Biochemist: A lone phenylalanine sits among the aliphatic and charged residues of this site on Alba, a DNA/RNA-binding protein from TACK group archaea. The binder is a nanobody, numbered sequentially along its chain.

The target sequence is: MEESALIIVSTKKPVMNYVTACVTAFNSGHRKLLLRARGRSISSAVDVVNLLKSGFLSGLKVERVGVGSEDVDGGNDPVSFIEIEISRP

The starting nanobody is: QVQLVESGGGLVQPGGSLRLSCAASGIIFSVYDAGWYRQAPGKQRELVARSYSGGSTNYADSVKGRFTISRDNDKSTVYLQMNSLKPEDTAVYYCNIRAYDIATGKGYDSWGQGTQVTVSS

Co-folded model of the target and the binder:
């Protein structure tokens, strides 16, 4: 796949939807995925990674973790975010 | 915050060269596709060149052989080397980072503010 793939993880969908999306992407030929989440969704992104490691893709690697903050909807209330790069051997 | 800062634009004579730079911050740059778009007055924004995170590149037909995109992941920077410039290349050039959000099926894009390139004698 030429186009870079990411998953924006939110609390609007069950964690398993994102797990399934990751498995499907890896099975279709992506070698790396980026998970991005903000605020309360950060713990969900980590849950996705943990479920992938334990139940679906043994040997999954966490290549990098980036953290920071960003403004939401142009407001003055910055919200934490995470980016998690994962790969399949 | 995700920030994209373009530089390197300016006024140049036909046949001249310019090199555009775009520095990114607030992201893991190496995992995104990075590219350049341009928009001339009264026209739609168009893709000029893209550097995919996997290493491949894509160019608009109008710039093939004249423009070269490159990236430096260690500096979180994408470049556009523009040679043999023509008046038709006059436009605002925008830096873009992009990934495909596989959960929604939509593109995730961020854009710079743009840098003006003017090619005239």

Structural biologist: Every structure and outcome here is a computational prediction, with no assay behind it. Each variant is compared with its parent, the best design up to that point.

Biochemist: Does the binder change Val31→Leu, in CDR1, damage binding?

Structural biologist: It doesn't; predicted binding improves greatly. The starting design has no reliable docking arrangement, whereas Leu31 rests against target Leu34, Arg64 and Glu85, and its backbone hydrogen-bonds to target Ser4. The longer side chain probably reaches nonpolar surface that valine cannot. This becomes the parent.

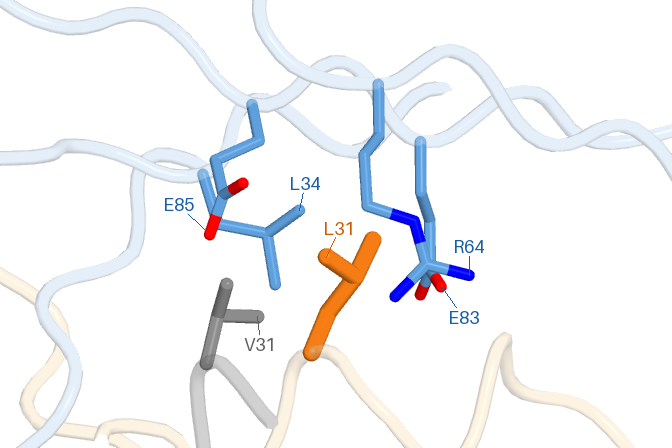
Val31→Leu near target Leu34, Arg64, Glu83 and Glu85, with the old side chain gray, the new one orange and target residues blue. In every panel, a dashed line is a polar contact in that particular model; the text counts only contacts that most of the models share.

Biochemist: True or false: Ser53→Thr, in CDR2, weakens binding.

Structural biologist: True, it is predicted to be far weaker. Ser53 hydrogen-bonds to target Ser4, and with threonine the complex no longer settles convincingly. The hydroxyl remains, so the added methyl may be the obstacle.

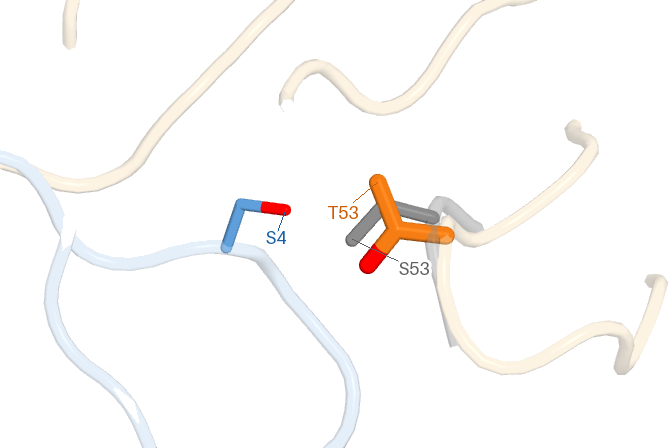
Ser53→Thr laid onto the parent's pose, beside target Ser4.

Biochemist: How does Ser30→Gln, in CDR1, affect the favourability of binding?

Structural biologist: It drops sharply in the model. Ser30 hydrogen-bonds to target Arg64, which glutamine only grazes. The longer side chain may place its polar end poorly.

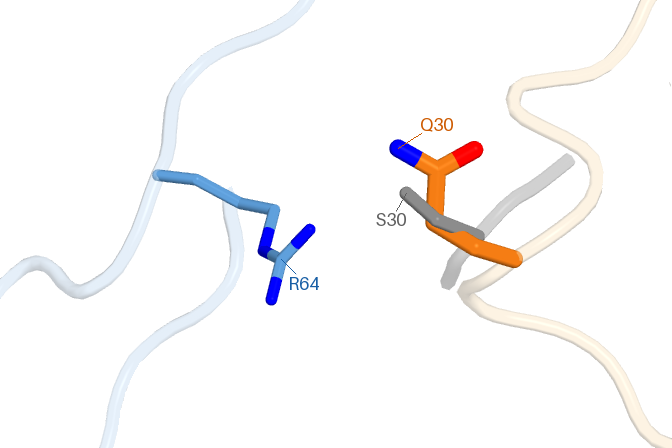
Ser30→Gln beside target Arg64.

Biochemist: Is Tyr52→Trp, in CDR2, worth pursuing?

Structural biologist: No, it is expected to bind much worse. Tyr52 lies against target Glu2 and Glu3, while the tryptophan variant has no dependable placement. Perhaps the larger ring fits badly there.

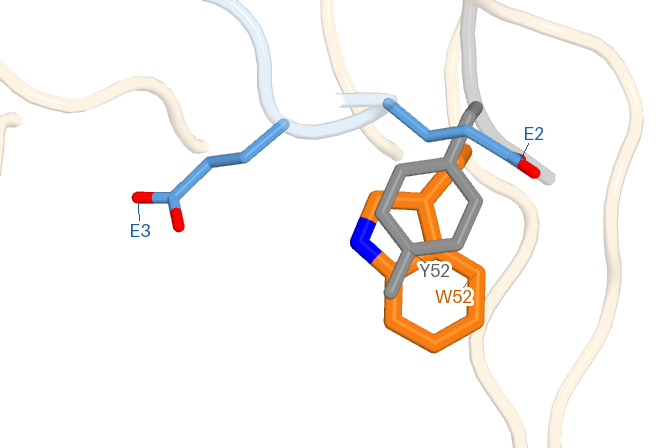
Tyr52→Trp near target Glu2 and Glu3.

Biochemist: Will the target be held less tightly after Ile28→Asn/Tyr32→Asp, both in CDR1?

Structural biologist: Yes, far less tightly by prediction, with no credible pose. In the parent, Ile28 contacts target Gly66, Phe81 and Glu83, with a backbone hydrogen bond to the last. Tyr32 leans on target Leu34 and hydrogen-bonds to the same glutamate. Both changes remove nonpolar bulk, and aspartate could repel target Glu83, but their effects can't be separated.

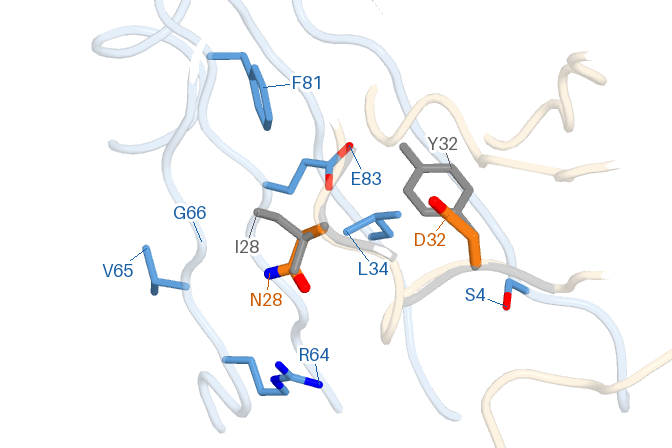
Ile28→Asn/Tyr32→Asp laid onto the parent's pose, with target residues including Leu34, Gly66, Phe81 and Glu83.

Biochemist: Should Gly26→Ala/Ser30→Asp, also in CDR1, count as a gain-of-binding variant?

Structural biologist: Yes, the computed gain is large. Ser30's hydrogen bond to target Arg64 becomes a salt bridge from Asp30. Gly26's backbone bond to target Arg36 disappears, and Ala26 only brushes target Arg36 and Glu83.

Neighbours shift too. Binder Gln1 trades bonds with target Glu70 and Asp71 for one with Arg38, binder Ser25 bonds to target Glu70, and binder Ile27 replaces Ile28 against target Gly66. The charge pair is a plausible cause, though neither change is tested alone. Both enter the parent.

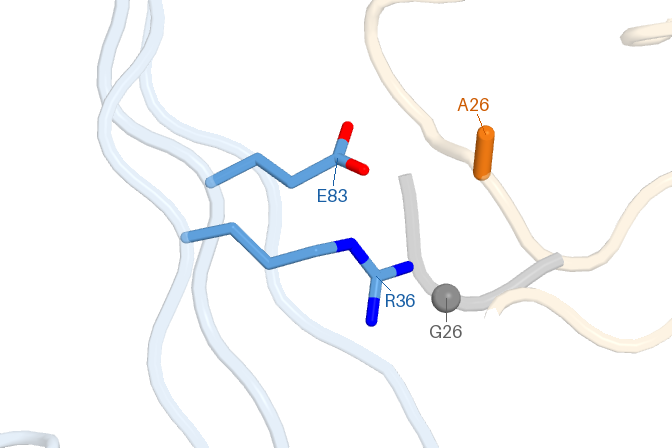
Gly26→Ala near target Arg36 and Glu83, with the old binder laid onto the new pose.

Biochemist: Does Leu31→Pro harm binding?

Structural biologist: It does; modelled binding suffers badly, and the docking becomes uncertain. Leu31 now sits against target Leu34 and Glu85. Proline lacks its reach and may also distort the loop.

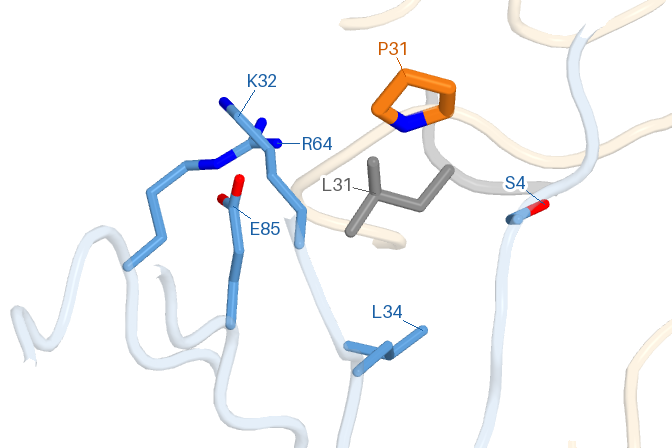
Leu31→Pro laid onto the parent's pose, with target residues including Leu34, Arg64 and Glu85.

Biochemist: True or false: Ile28→Glu makes a weaker binder.

Structural biologist: True, much weaker in the prediction, and without a trustworthy pose. Ile28 now nestles among target Leu34, Arg64, Glu83 and Glu85, keeping its backbone bond to Glu83. Despite their charges, these long side chains offer nonpolar stems. Glutamate probably covers them poorly and brings its charge near two others of the same sign.

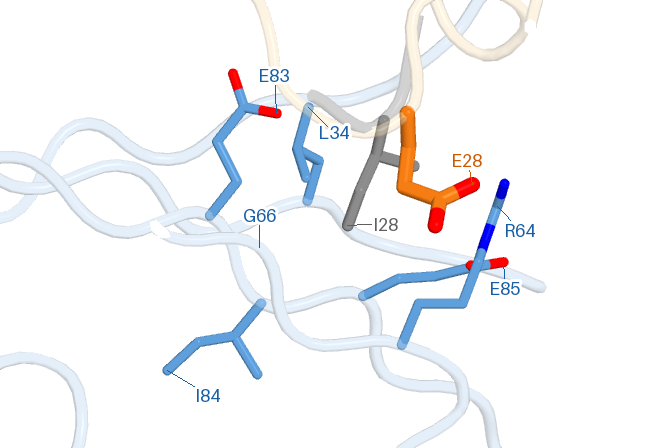
Ile28→Glu laid onto the parent's pose, with target residues including Leu34, Arg64, Glu83 and Glu85.

Biochemist: What does Tyr108→Phe, in CDR3, do to the favourability of binding?

Structural biologist: Its computed value is about the same. Tyr108 touches target Leu6, and phenylalanine touches both Leu6 and Ile8. The hydroxyl seems dispensable, but the parent keeps tyrosine.

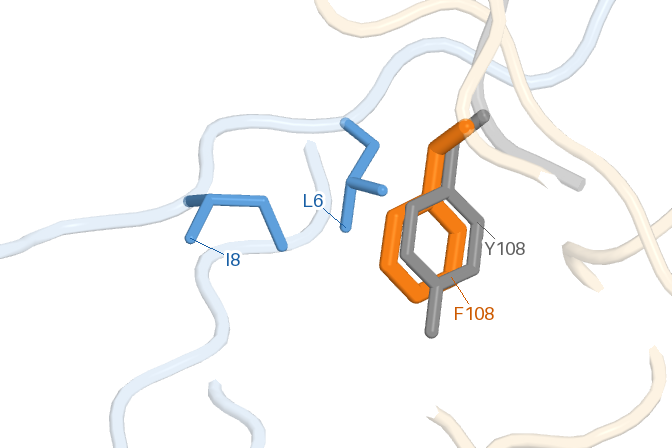
Tyr108→Phe beside target Leu6 and Ile8.

Biochemist: Is Ile28→Ala worth taking further?

Structural biologist: No, predicted binding is far worse, with no convincing arrangement. Alanine adds no charge, which suggests that losing isoleucine's bulk against target Leu34 and its neighbours is damaging in itself.

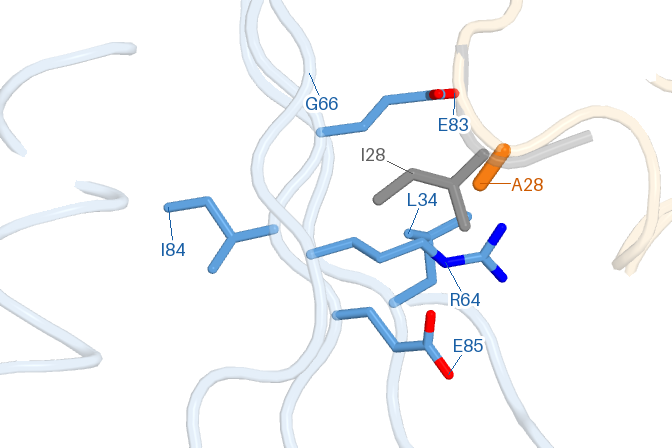
Ile28→Ala with target residues including Leu34, Arg64, Glu83 and Glu85.

Biochemist: Does Tyr32→Arg loosen the hold on the target?

Structural biologist: Yes, greatly, according to the model, which finds no secure placement. Tyr32 lies on target Leu34 while hydrogen-bonding to target Arg36 and Glu83. Its hydroxyl can both donate and accept, suiting that opposite-charged pair. Arginine might suit the glutamate, but it loses the ring and could repel target Arg36.

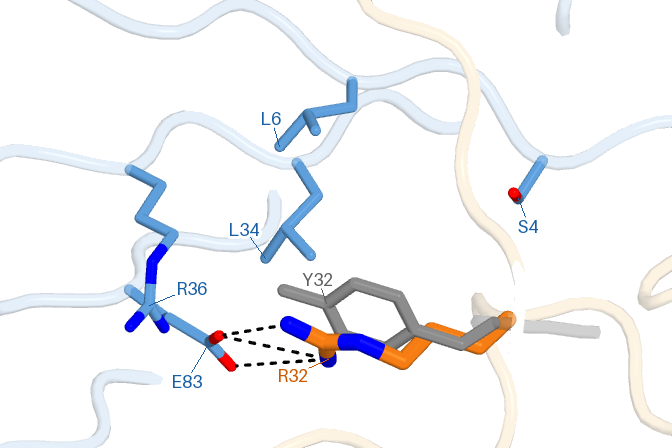
Tyr32→Arg with target residues including Leu34, Arg36 and Glu83.

Biochemist: Is Asp101→Glu, in CDR3, a gain-of-binding change?

Structural biologist: Yes, a clear gain is predicted. Aspartate skims target Leu6, Ile7 and Ile8, and glutamate skims only Leu6 and Ile8, so these contacts don't explain it. The benefit may be indirect: binder Tyr100 gains target Glu2 and His30, while binder Ile102 trades target Leu33 for Ala5. Glu101 joins the parent.

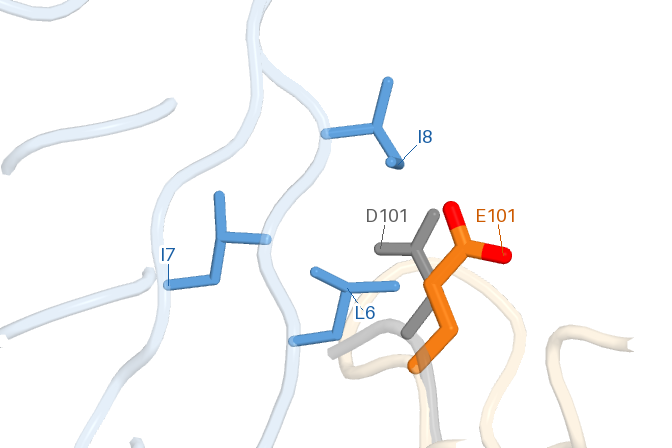
Asp101→Glu near target Leu6, Ile7 and Ile8.

Biochemist: Does Leu31→Ala damage binding?

Structural biologist: It does; computed binding falls steeply. Leucine's packing against target Leu34 and Glu85 gives way to faint contact with Ser4 and Leu34. Binder Glu101 gains target Ile8, but binder Tyr100 loses target Glu2 and His30, and binder Gln3 stops packing against target Asp71. Like valine and proline, alanine seems too short.

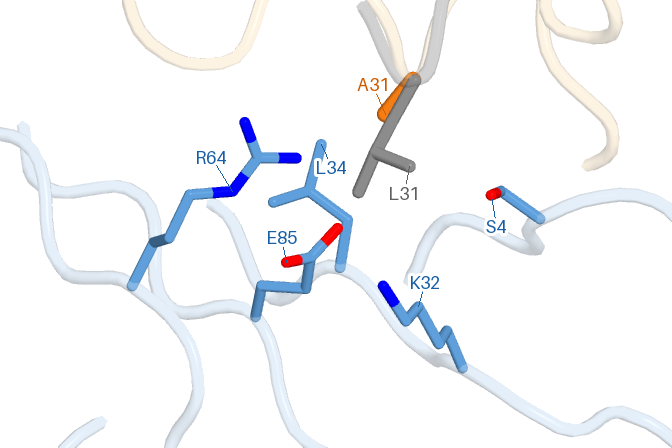
Leu31→Ala with target residues including Ser4, Leu34 and Glu85.

Biochemist: True or false: Ile28→Thr weakens the binder.

Structural biologist: True, it is expected to be far weaker, and its position on the target is unresolved. Threonine branches like isoleucine but is smaller and more polar, so shape at the branch point apparently cannot replace nonpolar coverage around target Leu34.

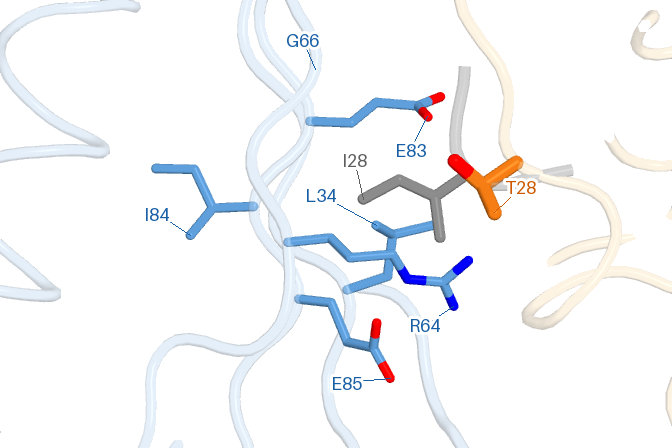
Ile28→Thr laid onto the parent's pose, with target residues including Leu34, Arg64, Glu83 and Glu85.

Biochemist: How does the favourability of binding respond to Tyr100→Lys, in CDR3?

Structural biologist: It goes down in the prediction. Lysine keeps the backbone-to-backbone hydrogen bond with target Leu6 but loses tyrosine's packing against target Glu2 and His30, a likely cost. Binder Glu101 again gains target Ile8, while binder Gln3 loses its bond to the target's Asp71 backbone and binder Ser25 leaves target Phe81.

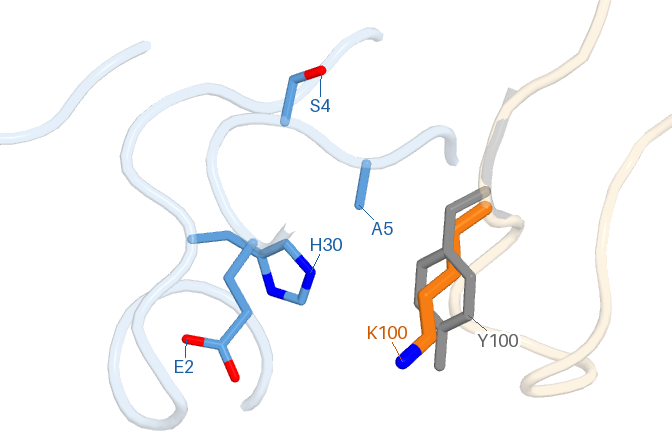
Tyr100→Lys near target Glu2, Ser4, Ala5 and His30.

Biochemist: Is Tyr32→Phe/Tyr100→Leu worth pursuing?

Structural biologist: No, modelled binding is much worse, and no firm pose emerges. Phe32 lacks the hydroxyl that bonds to target Arg36 and Glu83, and Leu100 lacks the ring that meets target Glu2 and His30. Either loss, or both, could be responsible.

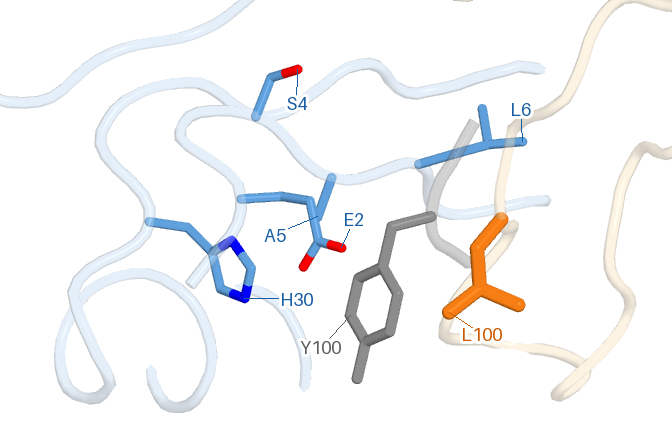
Tyr100→Leu laid onto the parent's pose, with target residues including Glu2, Leu6 and His30.

Biochemist: Will the target be bound less tightly after Tyr108→Arg?

Structural biologist: No, about equally tightly by prediction. Tyrosine now contacts target Leu6 and Ile8, and so does arginine, presumably through its nonpolar stem. Binder Tyr100 also picks up target Ala5. The position appears tolerant, and the parent stays.

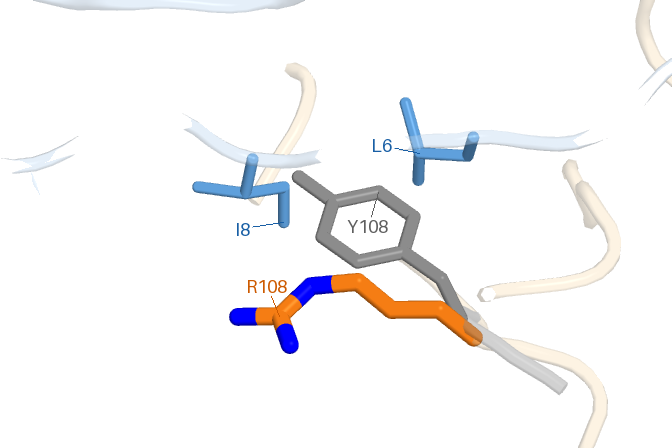
Tyr108→Arg beside target Leu6 and Ile8.

Biochemist: Does Ile27→Lys, in CDR1, count as a gain of binding?

Structural biologist: No, it brings a large predicted loss and no reliable docking. Ile27 covers target Gly66, Val67 and Phe81, and its backbone bonds to target Glu83. That nonpolar patch probably accommodates a charged, flexible side chain poorly.

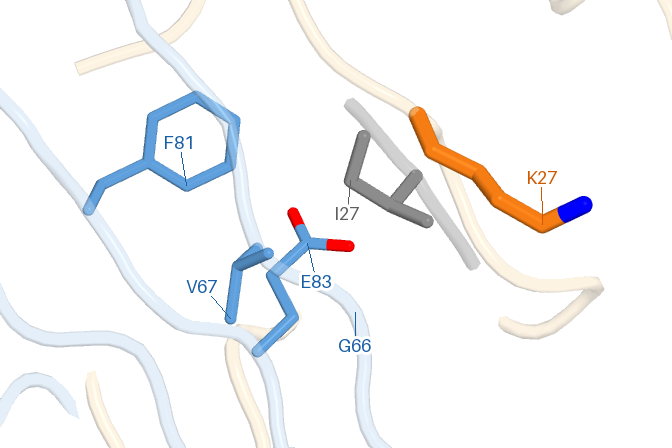
Ile27→Lys laid onto the parent's pose, near target Gly66, Val67, Phe81 and Glu83.

Biochemist: Which design comes out best overall?

Structural biologist: The one carrying Gly26→Ala/Ser30→Asp/Val31→Leu/Asp101→Glu. It has a confidently modelled interface and far better predicted binding than the start.

Its sequence is: QVQLVESGGGLVQPGGSLRLSCAASAIIFDLYDAGWYRQAPGKQRELVARSYSGGSTNYADSVKGRFTISRDNDKSTVYLQMNSLKPEDTAVYYCNIRAYEIATGKGYDSWGQGTQVTVSS

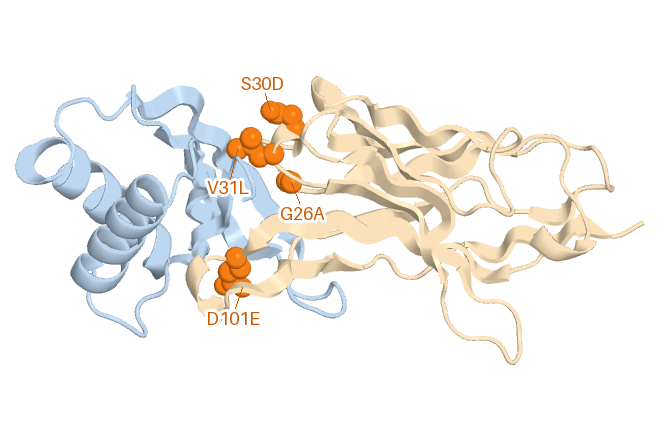
The final complex, with the target pale blue, the binder pale orange and side chains that differ from the start as orange spheres.

Biochemist: What does this target want from a binder?

Structural biologist: The predictions favor large aliphatic CDR1 side chains on its strands: Ile27 over target Val67 and Phe81, and Ile28 and Leu31 around target Leu34. Polar partners complete that patch, with binder Tyr32 bridging target Arg36 and Glu83, and binder Asp30, introduced alongside Ala26, pairing with target Arg64.

In CDR3, they favor tyrosine at 100 and glutamate at 101, with Tyr100 and Ile102 bonding backbone to backbone with target Leu6. Binder position 108 accepts tyrosine, phenylalanine or arginine.

They disfavor lysine at binder positions 27 and 100, smaller or polar residues at 28, shorter ones at 31, glutamine at 30 and arginine at 32. Even the conservative-looking tryptophan at 52 and threonine at 53 are predicted to cost heavily.